Biochemist: A lysine stands out near the end of the target chain, met by aspartates from an antibody Fv. The target is glutamyl-tRNA amidotransferase from the Patescibacteria group, possibly just one domain.

Target: MISETIQKQIHQAMKAKASLRLETLKMLSTALTNAEIAKKRVKLTEEEEIKVVKSEAKKRKDAIELYKKGEALDKAKKEELELKILEEYLPEEMAESELEKIVTETIQETGTNSIADMGKVMGAVMAKVAGKADGGRVSEIVKKKLR

Starting antibody: VH: EVQLQESGPSLVKPSQTLSLTCSVTGDSVEKNDWSWIRKFPGNKLEYMGYIWDDLHTYYHPSLKSRISITRDTSKNQHYLQLSSVTTEDTATYYCANLWRDYWGEGTLVTVSA VL: DIVLTQSPATLSVTPGDSVSLSCRASQSITNALHWYQQKSHESPRLLIKYAKMRASGIPSRFSGSGSGTDFTLSINSVETEDFGMYFCQQTWEEPYTFGGGTKLEIK

Predicted complex (target, then binder):
């Protein structure tokens, strides 16, 4: 549970004088607390905590894109560093090379060879990745291999 | 945050073409696959078709002669056109992402003389 | 076309009850079955993807089971926010199709 350890991690960042990490973790702690208050004091599940972290990470991803468009590169870099810290709390996502291997092997195993087989390949791959890659990432690779 | 919003007429006359716009914010229309779904009175859902990032389209066979799904990257929008509508096309129309759980709010379109 | 048959059409329960909703496919679709919730005046919300995988942010009281032709959505201890329509969808083969829905309503 992130909420059980985050205060210790904030304290450690303070002792290490890691000011950006400290600010990021304080923002995450506030976001977790606000989500609990919205549930009328009901403790968040592990999945709900991860959803909060993903939401905070998404805000940084969106900000990075906007700052790069506006050529505010120092601000974009700060957001990238905050995003990296938040990603430490997220489940590890599958590497693209591993995902490509799974997709290629699944296509060979199922004997599929056309875009009409898209749904069949997606189901088989999604079972193998077991939540470590979202459907959008998987679909991009499957489309490439079936085209 | 990804948001989808349908827009277009709420009332269309029989034999006309229904044209709906899906406006996308928070993601790029050209980097995703998009679909249209409609919900009839009585809670029946129908998957109408989709458009991929490379413009490959699929249309439900019962609609193939009258449906078109297109996009415009400069406006970050995608579109549904359904020609020769009848009262049986009265439904709530949704745009959605094909592989992720992003749905528009839906727009009710009534086909009536 | 692959037909999905949902039963029951309506399920009346009291908050706290545990329920199961059925979806049966006219042919095997392996795991390519997804469950959606739709409350009044809202768009559909994905609950379960690929028969058993809970979507992001979905409470653990929702679970899915089954493969092939017979699928079940289970709600352990229904909460007041759970009332509404439930649809299954298959993405095994085009045209992708939906079930007729199950209405979960307060008793």
């Amino acid at each position: 549970m992130i909420s059980e350890t985050i205060q210790k991690q904030i304290h450690q960042a303070m002792k290490a004088k890691a000011s950006l990490r400290l600010e990021t973790l304080k923002m995450l702690s506030t976001a977790l607390t606000n989500a609990e208050i919205a549930k009328k004091r009901v403790k968040l599940t592990e999945e709900e905590e991860i959803k909060v972290v993903k939401s905070e990470a998404k805000k940084r991803k969106d900000a990075i894109e906007l700052y790069k468009k506006g050529e505010a590169l120092d601000k974009a870099k700060k957001e990238e560093l905050e995003l990296k810290i938040l990603e430490e709390y997220l489940p590890e996502e599958m590497a693209e090379s591993e995902l490509e291997k799974i997709v290629t092997e699944t296509i060979q195993e199922t004997g599929t060879n056309s875009i009409a087989d898209m749904g069949k390949v997606m189901g088989a791959v999604m079972a193998k990745v077991a939540g470590k890659a979202d459907g959008g990432r998987v679909s991009e690779i499957v489309k490439k291999k079936l085209r | 945050e990804v948001q989808l919003q349908e827009s277009g007429p709420s009332l269309v006359k029989p034999s006309q073409t229904l044209s709906l716009t899906c406006s996308v914010t928070g993601d790029s229309v050209e980097k995703n696959d998009w679909s249209w779904i409609r919900k009839f009175p009585g809670n029946k859902l129908e998957y109408m078709g989709y458009i991929w990032d490379d413009l490959h389209t699929y249309y439900h066979p019962s609609l193939k002669s009258r449906i078109s799904i297109t996009r415009d990257t400069s406006k970050n929008q995608h579109y549904l056109q359904l020609s020769s509508v009848t009262t049986e096309d009265t439904a709530t129309y949704y745009c959605a992402n094909l592989w992720r759980d992003y749905w528009g709010e839906g727009t009710l379109v009534t086909v009536s003389a | 076309d692959i037909v999905l048959t949902q039963s029951p059409a309506t399920l009346s329960v009291t908050p706290g009850d545990s329920v199961s909703l059925s979806c049966r496919a006219s042919q095997s679709i392996t795991n390519a079955l997804h469950w959606y919730q739709q409350k009044s005046h809202e768009s559909p919300r994905l609950l379960i993807k690929y028969a058993k995988m809970r979507a992001s942010g979905i409470p653990s009281r929702f679970s899915g089971s089954g493969s092939g032709t017979d699928f079940t959505l289970s709600i352990n201890s229904v909460e007041t926010e759970d009332f509404g329509m439930y649809f299954c969808q298959q993405t095994w083969e085009e045209p992708y199709t939906f079930g007729g829905g199950t209405k979960l309503e307060i008793k």

Structural biologist: That lysine is K143, with each chain numbered sequentially rather than by an antibody scheme. All structures here are computed, and changes in binding reflect how a prediction model rates each variant's interface, not measurements.

Biochemist: What about light-chain N31F with T91H? N31, in CDR-L1, rests on target G123 and hydrogen-bonds to its backbone, while T91 grazes target G119.

Structural biologist: The variant is predicted to bind worse than the start. F31 finds no lasting contact, and H91 still only grazes G119. Rings may fit poorly against this glycine-rich helix, though either swap could be responsible.

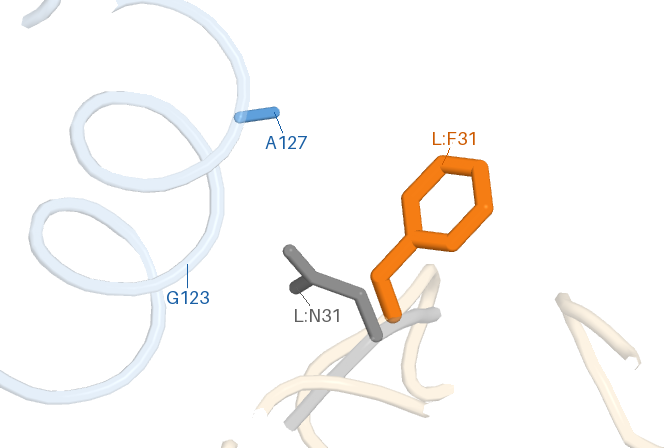
Light-chain N31F near target G123 and A127, with the old side chain gray, the new one orange and target residues blue. The close-ups each come from a single predicted structure, whose polar contacts are dashed; a bond that most other predictions lack is treated as absent in the text.

Biochemist: And light-chain T30E, where the threonine has no steady target contact?

Structural biologist: The calculation favors it, so it becomes the incumbent, the design to beat. E30 has no steady partner either, leaving the gain unexplained.

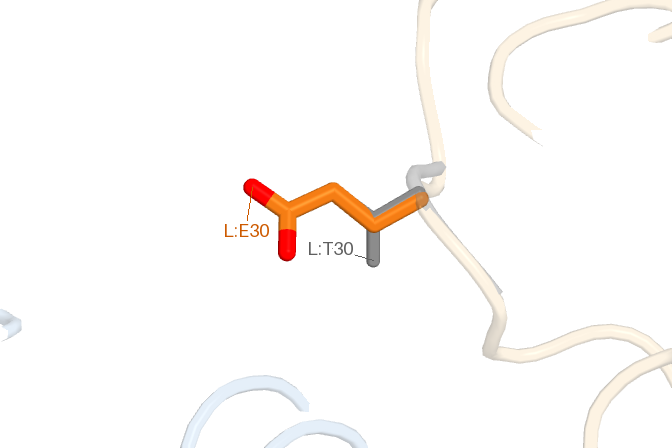
Light-chain T30E, with no target residue close enough to draw.

Biochemist: Heavy-chain D53, in CDR-H2, forms a salt bridge with target K143. What does D53N do?

Structural biologist: Predicted binding is about level, and the incumbent stays. N53 hydrogen-bonds to target E140 and K143, which may compensate for the missing charge.

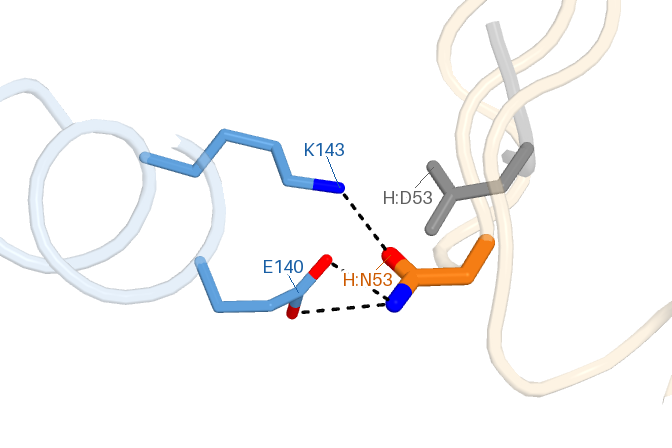
Heavy-chain D53N beside target E140 and K143.

Biochemist: Take heavy-chain R100K with light-chain S56G. R100, in CDR-H3, pairs with target D134 and lies against G136; S56 has no regular partner.

Structural biologist: That variant is predicted to bind much worse. K100 keeps G136 but loses the salt bridge, and G56 makes no steady contact. Arginine's reach and broad charged tip may matter, although the swaps aren't separated.

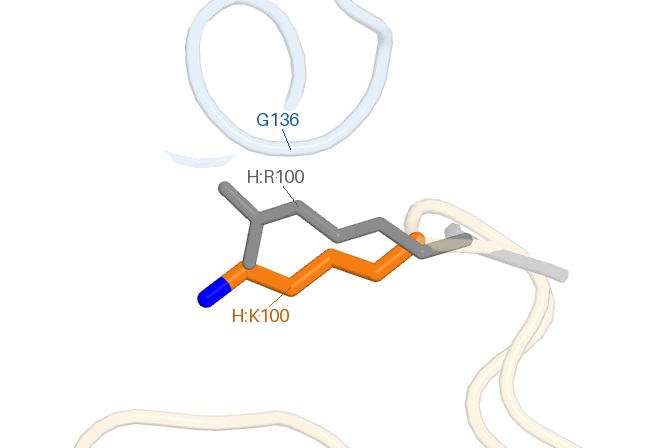
Heavy-chain R100K beside target G136.

Biochemist: Heavy-chain W52 sits against target I115, M118 and K143. How does W52Y fare?

Structural biologist: It is disfavored by the calculation. Y52 retains I115 and K143 but loses M118, and the pose shifts. Heavy-chain D53 lets go of K143, while R100 trades target D134 for E140. Tyrosine's polar tip may suit this largely hydrophobic patch poorly.

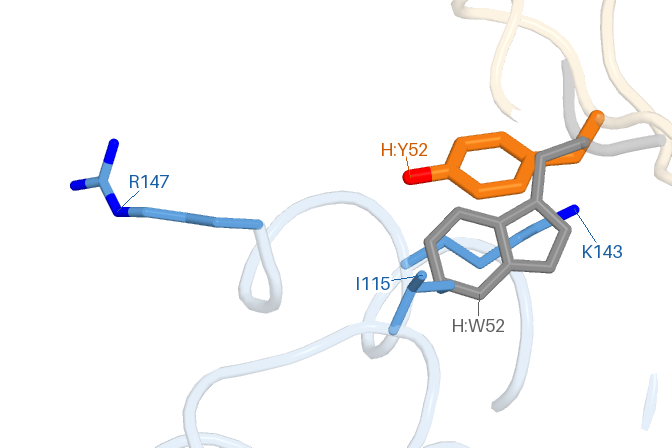
Heavy-chain W52Y among target I115, K143 and R147.

Biochemist: Suppose light-chain N31S comes with M53L? N31 has its hydrogen bond to target G123, and M53 leans on target M126.

Structural biologist: The prediction hardly moves, so the incumbent stands. S31 loses its hold, and L53 meets target G131 instead. Meanwhile, target K120 gains a backbone hydrogen bond from light-chain W92 and a salt bridge from light-chain E93, perhaps offsetting the losses.

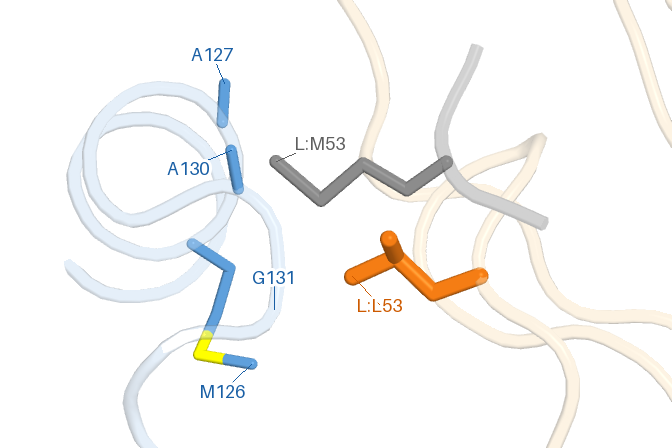
Light-chain M53L near target M126, A127, A130 and G131.

Biochemist: What of light-chain S56I alone, replacing that CDR-L2 serine with no steady contact?

Structural biologist: Binding is predicted to be worse. I56 does reach target E47 and K51, but a hydrocarbon side chain probably makes a poor neighbor for charged residues that prefer water. Added contact needn't help.

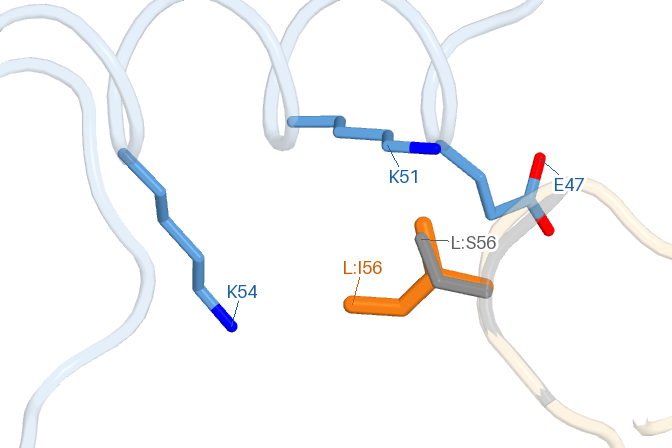
Light-chain S56I near target E47, K51 and K54.

Biochemist: Consider heavy-chain D53S and R100Y. D53 pairs with target K143, while R100 pairs with target D134 and touches G136.

Structural biologist: The calculation strongly disfavors the combination. S53 merely brushes K143, and Y100 scarcely meets G136. Losing the salt bridges without a polar substitute is the likely cost, though I can't divide it between the swaps.

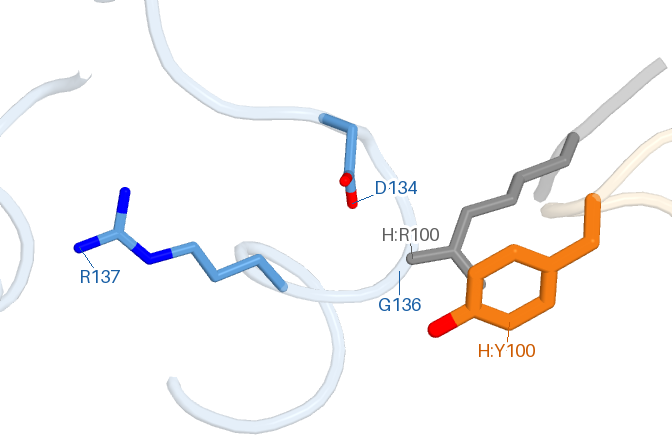
Heavy-chain R100Y near target D134, G136 and R137.

Biochemist: How about heavy-chain D33E with light-chain W92D? D33, in CDR-H1, makes a salt bridge to target K143, and W92, in CDR-L3, lies against target K120.

Structural biologist: This one is predicted to bind far worse. The model cannot place the antibody reliably, so there are no new contacts to trust. A longer acid might misalign with K143, or K120 might need the broad ring.

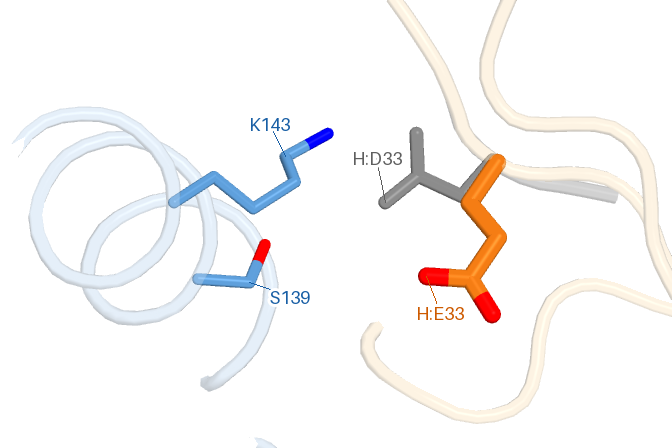
Heavy-chain D33E, laid onto the earlier design's pose, near target S139 and K143.

Biochemist: Light-chain A32 and E94 both lack steady target contacts. What happens with A32V and E94P?

Structural biologist: The pair is predicted to bind better and joins E30 in the new incumbent. V32 lightly touches target G119 and G123, and P94 brushes target A116. On the heavy chain, D33 nestles against K143, W99 gains a backbone hydrogen bond to target G136, and R100 gains a salt bridge to E140. Compact nonpolar side chains may seat the antibody better on this flat surface, but neither swap can be credited alone.

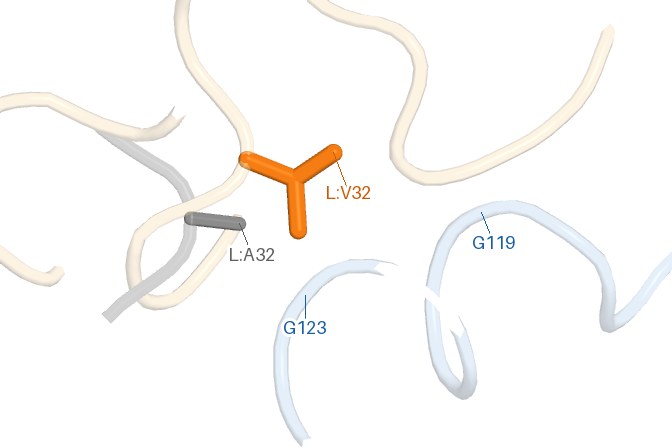
Light-chain A32V facing target G119 and G123.

Biochemist: What about heavy-chain W52L with D54Q? W52 contacts target I115, M118 and K143, while D54 lies against target R147 in a salt bridge.

Structural biologist: The calculation favors this variant, and both swaps pass into the incumbent. L52 touches I115 and R147, while Q54 has no steady partner. Heavy-chain Y50 takes over from H56 against I115, and W99 reaches target G119 but loses its backbone hydrogen bond. Heavy-chain D53 gives up K143 and pairs with R147. A smaller residue at 52 may let its neighbors settle closer, though Q54 could contribute too.

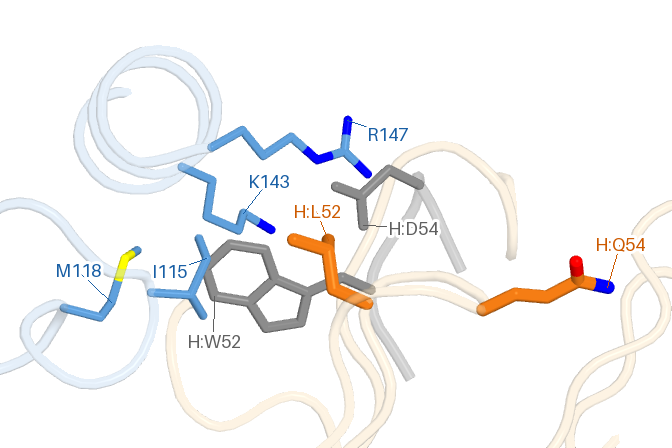
Heavy-chain W52L and D54Q near target I115, M118, K143 and R147.

Biochemist: Light-chain E30 still has no lasting contact. What does E30G give?

Structural biologist: Essentially the same predicted binding, so E30 stays. Glycine finds no partner either, which suggests the earlier gain didn't depend on glutamate's charge.

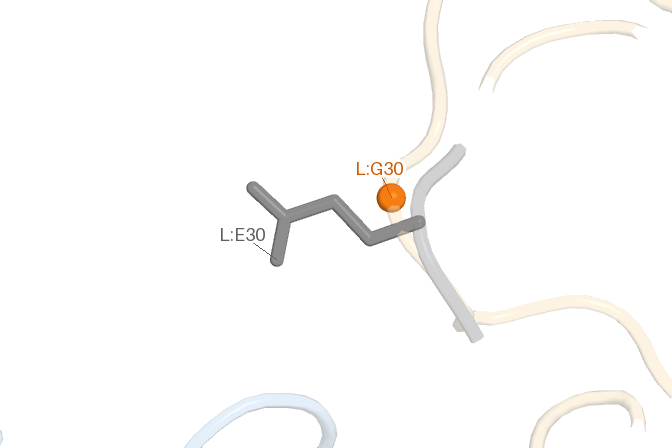
Light-chain E30G, with no target residue near enough to show.

Biochemist: And heavy-chain D53G with light-chain T91V? D53 now pairs with target R147, and T91 skims target G119.

Structural biologist: Predicted binding is much worse. G53 only grazes K143, and V91 skims target G119 and K120. Heavy-chain Y50 leaves I115, L52 leaves R147, and R100 switches from E140 to D134. Removing the aspartate plausibly loosens CDR-H2, but V91 may share the blame.

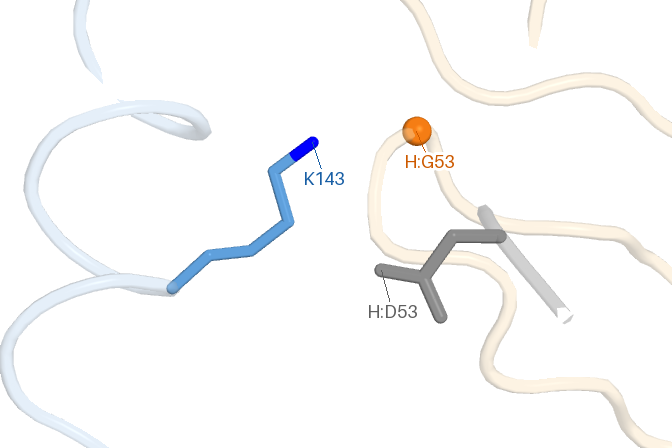
Heavy-chain D53G near target K143.

Biochemist: How does heavy-chain L52F do with light-chain K49V? L52 touches target I115 and R147, while K49, in the framework, just reaches target G135.

Structural biologist: The variant is disfavored by the calculation. F52 keeps those contacts and adds K143, which also gains a hydrogen bond from heavy-chain N32; V49 has no steady contact. The ring may fit less comfortably than leucine, or K49 may be missed. The contacts don't settle it.

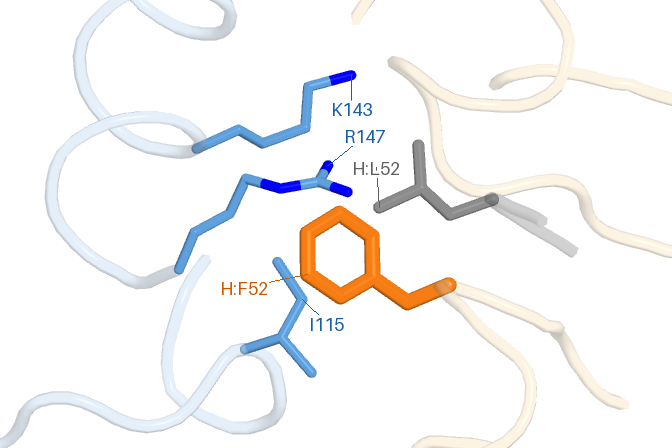
Heavy-chain L52F among target I115, K143 and R147.

Biochemist: Which design comes out best overall?

Structural biologist: The incumbent with heavy-chain W52L and D54Q and light-chain T30E, A32V and E94P. It is predicted to bind far better than the start, with a confidently modelled interface.

Its sequence: VH: EVQLQESGPSLVKPSQTLSLTCSVTGDSVEKNDWSWIRKFPGNKLEYMGYILDQLHTYYHPSLKSRISITRDTSKNQHYLQLSSVTTEDTATYYCANLWRDYWGEGTLVTVSA VL: DIVLTQSPATLSVTPGDSVSLSCRASQSIENVLHWYQQKSHESPRLLIKYAKMRASGIPSRFSGSGSGTDFTLSINSVETEDFGMYFCQQTWEPPYTFGGGTKLEIK

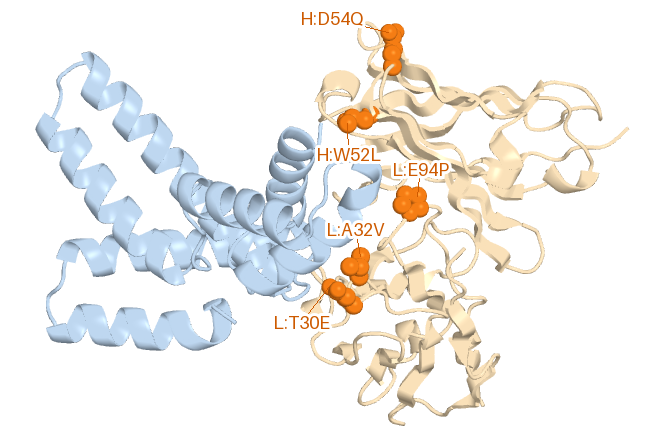
The whole final complex, with the target pale blue, the antibody pale orange and side chains that differ from the start as orange spheres.

Biochemist: So what does this target want from a binder?

Structural biologist: The predictions favor charged partners along one edge: heavy-chain D33 for target K143, D53 for R147, and R100 for E140 or D134. Asparagine was tolerated at 53 while that position faced K143.

Alongside, they favor nonpolar cover. Heavy-chain W99, never swapped, spans target M118, G119, M122 and S139, while heavy-chain Y50 and L52 meet I115. On the light chain, compact V32 and P94 fit against target G119 and A116, Y50 and M53 cover M126, and W92 and E93 hold K120.

They disfavor tyrosine at heavy-chain 52 and isoleucine at light-chain 56, beside the target's charges. From paired swaps, and so less certainly, they also argue against phenylalanine at heavy-chain 52, rings at light-chain 31 and 91, tiny residues at heavy-chain 53, and replacing heavy-chain D33, heavy-chain R100 or light-chain W92.